Designing a minibinder against Invasion protein B

The surface of Invasion protein B covered by the binder consisted mostly of beta strands, with a few loop residues, and mixed hydrophobic side chains with polar and charged ones. A 71-residue minibinder met it through its second and third helices and a loop near its N-terminus. All structures and binding effects described here were predicted by computation, not measured.

Target sequence: MSRAKVALLCSSIAFGLAPAAVAQSALPNGATTLQETYQDWRVACGQRNKAPACALSQDQTQQNGQRLLAVEMQMRPDGSAVATLLLPFGIVLDSGVTPNVDDQPPLKPVRFRTCLPTGCIALLPIDAATVTKLRTGSRLNLKVIADADKPLSFPVSLQGFSAALDRVAALSPR

Starting binder sequence: NDDDDDDDDDISDEEIFEIIMLIIFLVMAREYEQARERGEGEREAAARFLRTFAREASIFFNQFQRARAAQ

Backbone model:
């Protein structure tokens, strides 16, 4: 069994028609999945409805195994994006998440959508103008209020973000 | 009415479901990679990944359906 990213796929896509090239792959070399790293961002692609579907992500874990955050972002055709934020427990949920790029004024706050055993999730819509700011910025700060009303900021590095985003766009033509 | 963002979020419920499922998958896949790097056996790490992903996905699916029914 290839040690490759075996666990990534529900490679249960039937064994009906052997690896005959299914027309659904538009990834390099006819691959059905792709993973690439651009500095602090990873690009991951799989198949959805017989076409490539790609996203970029960042996952920060401390050496003690504690995850600080995960961010996953998908582009929309109009140049906007949706970032999915996974933040740790211990945050005042009613205060939501207030993002800002570098030292710029804050963007519109978002609320937490739900919490799962792995963390609390918020969805951050990002318009095309803000995507442009992210491409040239150094850091996206995610500001929250932690227990005891302590302000806390989760920095998301933007190193490699523009390159990762360009790659996703090139791999997801529609 | 006062809409300050009455955008209804142009993010459809189906799209929300898909993007949250995707971050769960990516986080679990990263954990699998890290376990393999620490020396955990391939079969054990894969089994834990599938169990954990299935559990997270089931919890989220139930929450998602209940939230929609409450609207």
């Amino acid at each position: 069994m290839s040690r490759a990213k075996v666990a990534l796929l529900c490679s249960s896509i039937a064994f009906g028609l052997a690896p005959a090239a299914v027309a659904q792959s538009a990834l390099p070399n006819g691959a059905t999945t792709l993973q690439e790293t651009y500095q602090d961002w990873r690009v991951a692609c799989g198949q959805r409805n017989k076409a490539p579907a790609c996203a970029l992500s960042q996952d920060q874990t401390q050496q003690n195994g504690q995850r600080l955050l995960a961010v996953e972002m998908q582009m929309r055709p109009d140049g906007s994006a949706v970032a999915t934020l996974l933040l740790p427990f211990g945050i005042v949920l009613d205060s939501g998440v207030t993002p800002n790029v570098d030292d710029q004024p804050p963007l519109k706050p978002v609320r937490f959508r739900t919490c799962l055993p792995t963390g609390c999730i918020a969805l951050l819509p990002i318009d095309a103008a803000t995507v442009t700011k992210l491409r040239t910025g150094s850091r996206l700060n995610l500001k929250v209020i932690a227990d005891a009303d302590k302000p806390l900021s989760f920095p998301v590095s933007l190193q490699g973000f523009s390159a990762a985003l360009d790659r996703v766009a090139a791999l997801s033509p529609r | 009415n006062d809409d300050d963002d009455d955008d209804d979020d142009d993010i459809s419920d189906e799209e929300i479901f898909e993007i949250i499922m995707l971050i769960i998958f990516l986080v679990m896949a990263r954990e699998y990679e890290q376990a393999r790097e620490r020396g955990e056996g391939e079969r054990e790490a894969a089994a834990r990944f599938l169990r954990t992903f299935a559990r997270e996905a089931s919890i989220f699916f139930n929450q998602f359906q209940r939230a929609r029914a409450a609207q």

Each round made one substitution in the current lead, meaning the best binder so far, beginning with this starting design.

1. The E56Y variant was compared with the starting design, and its predicted binding was judged worse. In helix 3, the glutamate had rested against target loop residues P117 and T118 and hydrogen-bonded to the T118 backbone. The variant could not be placed reliably on the target, so its contacts were unknown. A bulky ring may have fitted this loop poorly.

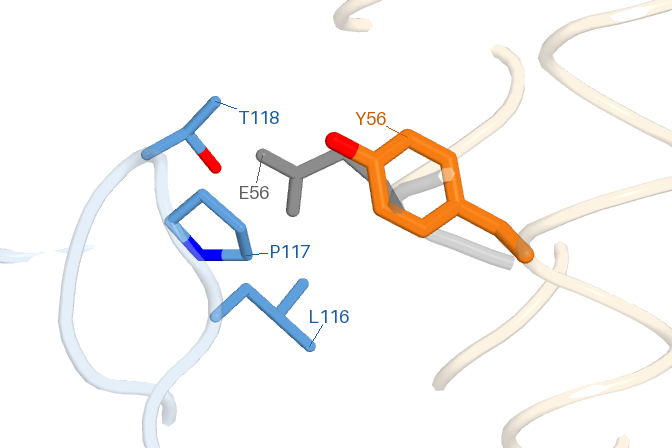
E56Y is shown with the old side chain in gray, the new one in orange, and target residues L116, P117 and T118 in blue. In every panel, a dashed line is a polar contact in that particular model; the text goes by what most predictions agree on, which may be fewer bonds.

2. The binder was changed by V27E, and modelled binding was impaired. The valine, in helix 2, had lain against target R67 and L86. Although a nearby arginine might seem to invite a salt bridge, no dependable binding arrangement emerged. Burying a charge beside that leucine plausibly cost more than any pairing could repay.

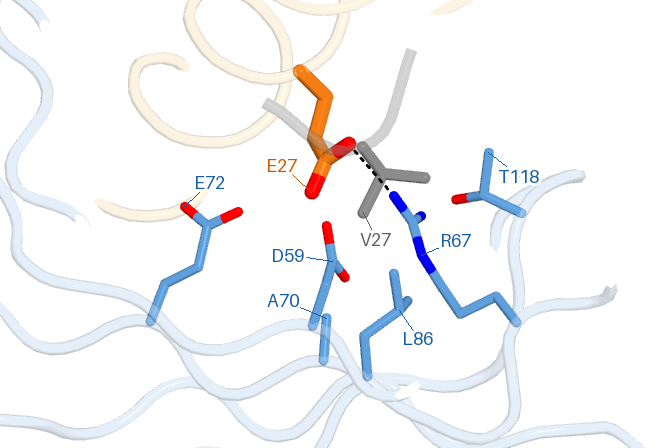
V27E is shown among target D59, R67, A70, E72, L86 and T118.

3. For F49E, the prediction was a setback. This helix 3 phenylalanine had made no consistent contact with the target, and the variant's placement was uncertain, so contacts did not explain the loss. One possibility was that the ring helped hold the binder's own helices together, a job poorly suited to glutamate.

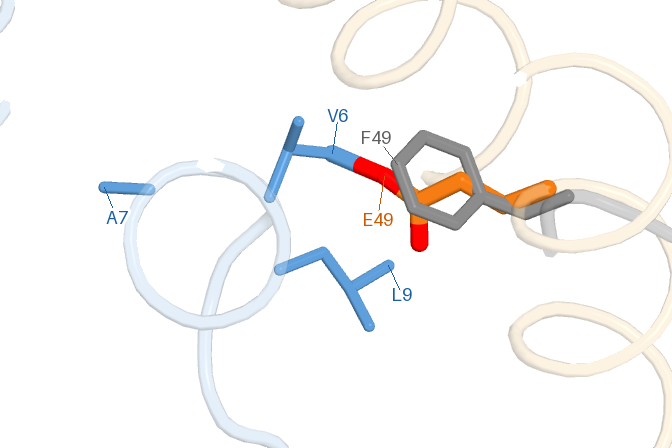
F49E is shown with target V6, A7 and L9.

4. Predicted affinity after I19S stood far above that of the starting design. The helix 2 isoleucine had pressed against target V82, whereas serine only grazed target E72, Q74, V82, T84 and L123. Elsewhere, binder I23 gained target V71 and L86, and binder I11 gained target P125, while binder I20 and F60 lost target R113 and T114, respectively. Removing a branched hydrophobic group from this partly polar patch may have let its neighbors settle better. This variant became the current lead.

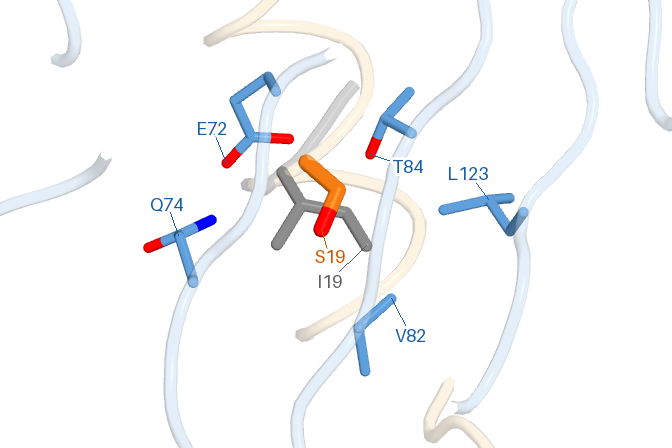
I19S is shown facing target E72, Q74, V82, T84 and L123.

5. The E18D variant brought no predicted gain or loss, and the lead stayed unchanged. Glutamate in helix 2 had formed a salt bridge with target R48, which the shorter aspartate scarcely reached. The bridge therefore seemed to contribute little, as is common when water competes for both charges.

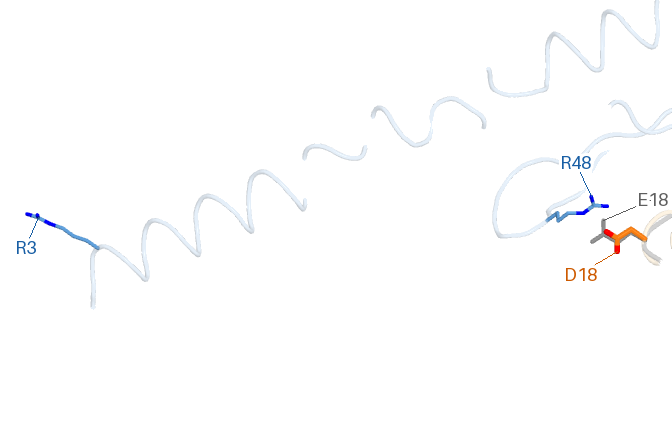
E18D is shown with target R3 and R48.

6. Set against the current lead, L22M was judged equivalent in computed binding and was not kept. The helix 2 leucine had touched target E72 and Q74, while methionine retained only E72. A flexible hydrophobic side chain of similar size apparently served just as well.

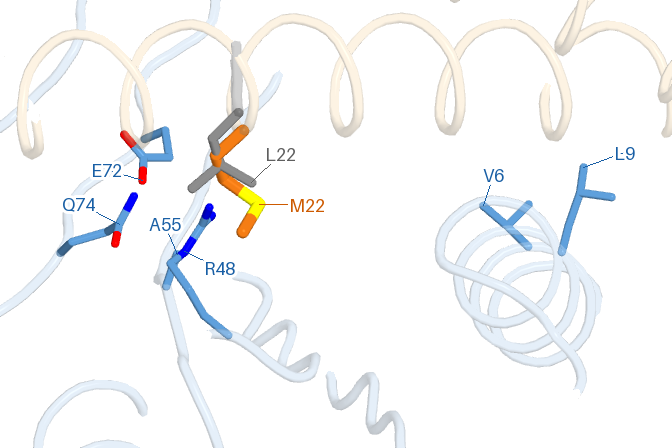
L22M is shown near target R48, A55, E72 and Q74.

7. Introducing I23L had no net effect on predicted binding, so isoleucine stayed. At this helix 2 position, leucine preserved contacts with target A70, E72, T84 and L86 and exchanged V71 for I121. Binder R30 also came against target R42. The two isomers seemed to cover this stretch of sheet comparably.

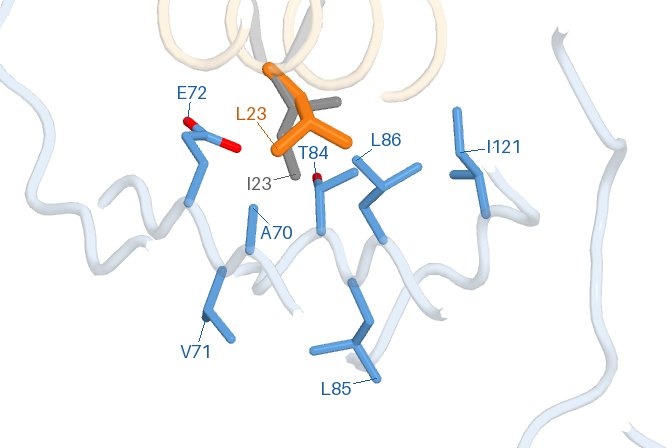
I23L is shown among target A70, V71, E72, T84, L86 and I121.

8. F60K amounted to a large predicted setback and was discarded. The helix 3 phenylalanine had leaned on target L116, but lysine made only glancing contact with L116 and T114. The binder shifted: its I20 lost target L123 and its I23 lost target V71 and E72, although its L26 and V27 reached target S57 and T118, respectively. Hydrophobic contact at position 60 probably helped seat both helices.

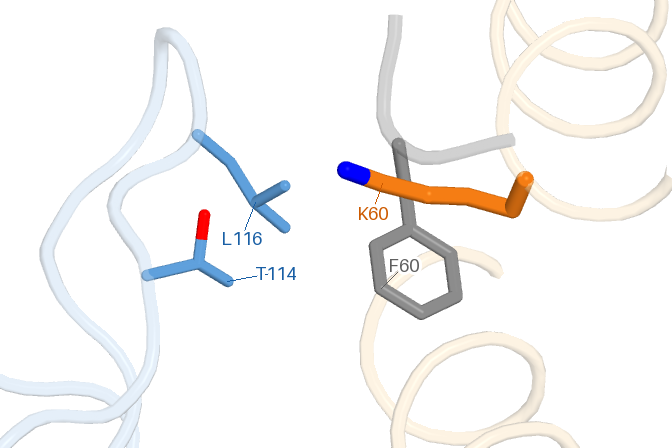
F60K is shown beside target T114 and L116.

9. Modelled affinity after S19N stood level with that of the current lead, which kept its serine. Where serine had only brushed the sheet, asparagine hydrogen-bonded to target Q74. Meanwhile, binder Q63 lost its hydrogen bond to the backbone of target C115. The two changes may have offset each other, or each may have mattered little.

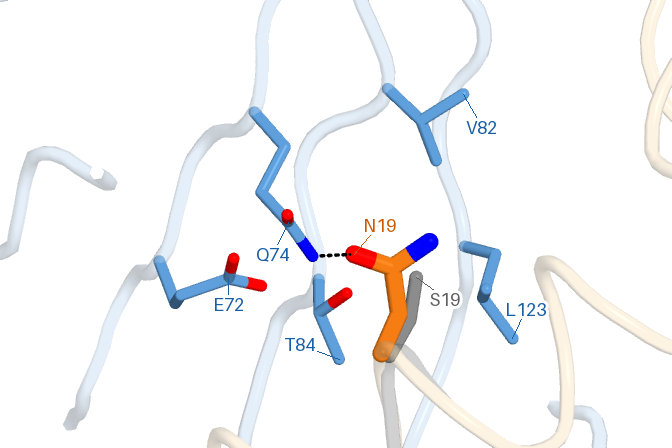
S19N is shown with target E72, Q74, V82, T84 and L123.

10. The S19E variant offered neither gain nor loss in the prediction and was set aside. Reaching further than serine, glutamate hydrogen-bonded to target Q74 and T84 and lay against Q74, V82 and L123, but approached the negative charge of target E72. The binder moved, bringing its R30 against target R42 and its Y32 against target V6. Repulsion may have cancelled the added bonds. Since serine, asparagine and glutamate fared alike, polarity seemed a better explanation for round 4 than small size.

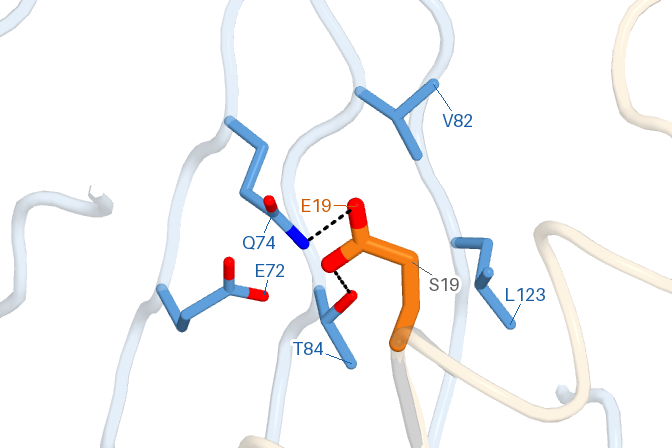
S19E is shown among target E72, Q74, V82, T84 and L123.

11. When L22V was compared with the current lead, its predicted binding was equivalent, and leucine remained. Like methionine, valine held on to target E72 but not Q74. The binder also shifted, and its I23 lost target L86. Together, the two substitutions suggested that position 22 accepted various hydrophobic shapes and did not need the Q74 contact.

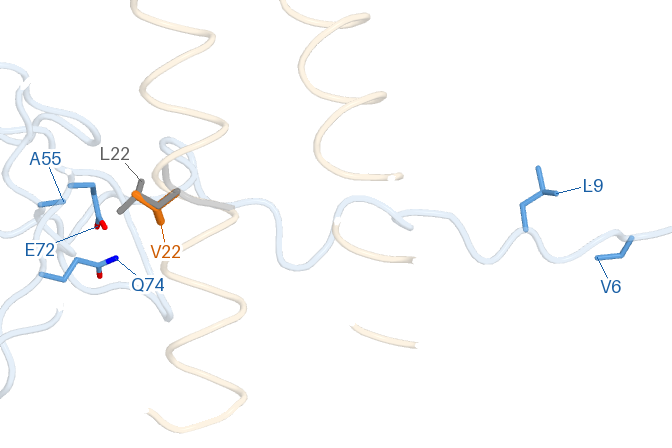
L22V is shown near target A55, E72 and Q74.

12. The binder received Y32I, and a large impairment in computed binding followed. Neither residue at this helix 2 position touched the target consistently, so direct contacts gave no explanation. The binder nevertheless repositioned, losing the packing of its I20 against target L123 and of its I23 against target V71 and E72, as in round 8. New hydrogen bonds joined binder S19 to target Q74 and the binder's I23 backbone to target E72, and binder T52 met target P117. Tyrosine, which was retained, may have supported the binder's shape.

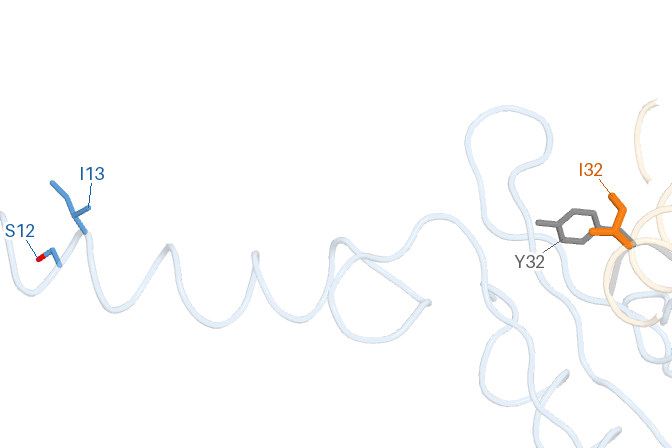
Y32I is shown with target S12 and I13.

13. The modelled result for I11W was a large setback, leaving the lead unchanged. From the binder's loop, isoleucine had nestled against target V82, L123 and P125, whereas tryptophan lost P125. The binder shifted, breaking the hydrogen bond between its D10 backbone and target R76, and its I20 and L22 parted from target L123 and Q74, respectively. The double ring was probably too large for this hydrophobic patch.

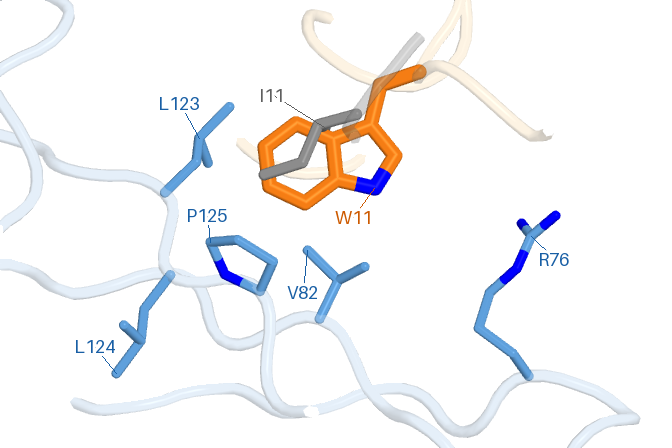
I11W is shown beside target R76, V82, L123 and P125.

14. Expected affinity after E56N stood above that of the current lead. Asparagine kept glutamate's contacts with target P117 and T118, including the hydrogen bond to the T118 backbone. As the binder shifted, its R55 gained target P117 and its Q63 lost the bond to the target C115 backbone. A compact, neutral polar group may have suited this loop better than either glutamate or tyrosine. The variant, carrying both I19S and E56N, became the current lead.

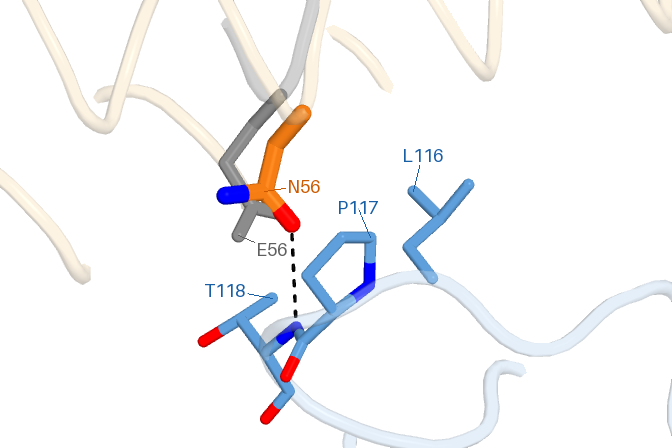
E56N is shown with target L116, P117 and T118.

15. The I11V variant gave no gain and no loss in predicted binding, and was not adopted. Valine kept target V82 and P125 while giving up L123. Read alongside round 13, this suggested that the loop position tolerated a slightly smaller hydrophobic residue far more readily than a much larger one.

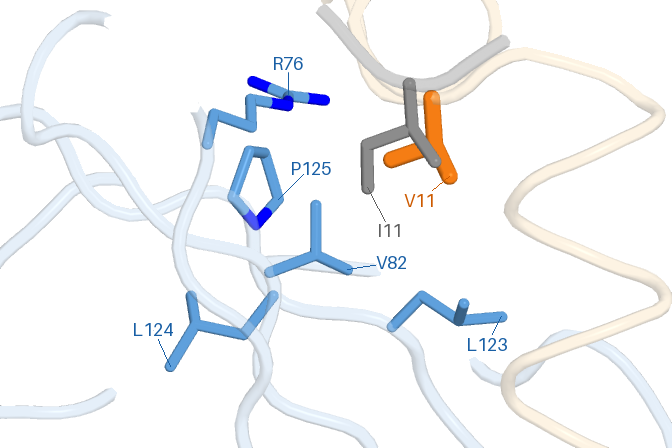
I11V is shown near target R76, V82, L123 and P125.

The best design overall was the lead from round 14, combining I19S and E56N. It was predicted to bind far better than the starting design, and its interface was modelled with confidence.

Final binder sequence: NDDDDDDDDDISDEEIFESIMLIIFLVMAREYEQARERGEGEREAAARFLRTFARNASIFFNQFQRARAAQ

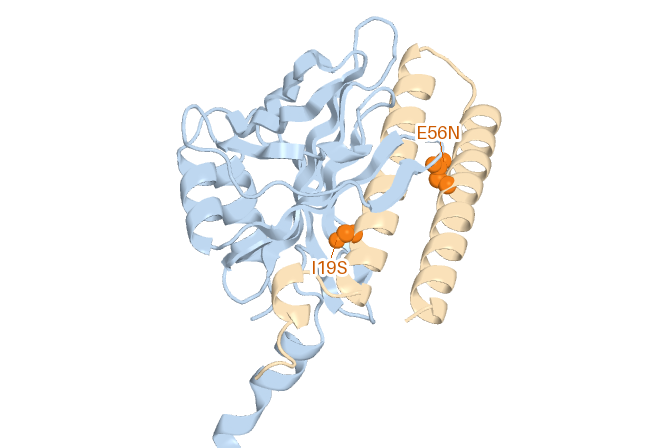
The whole final complex is shown with the target in pale blue, the binder in pale orange, and the side chains changed by I19S and E56N as orange spheres.

Against this target, the predictions favored a hydrophobic binder face with polar residues at particular sites. Binder I11, I20, I23 and V27 covered the strands around target V82, L86, I121 and L123, while binder I24, I59 and F60 gathered around target L116. Salt bridges linked binder E15, E18, E31 and E33 to target R76, R48, R67 and R42, respectively, although the only one tested, at E18, appeared dispensable.

The favored binder side chains were a polar residue at 19, a compact hydrogen-bonding asparagine at 56, and moderately sized hydrophobic residues at 11, 22 and 23. The predictions argued against bulky rings at 11 and 56, isoleucine at 19, and charges in place of V27 or F60. They also favored keeping the aromatic residues Y32 and F49, even though neither made steady contact with the target in the final design.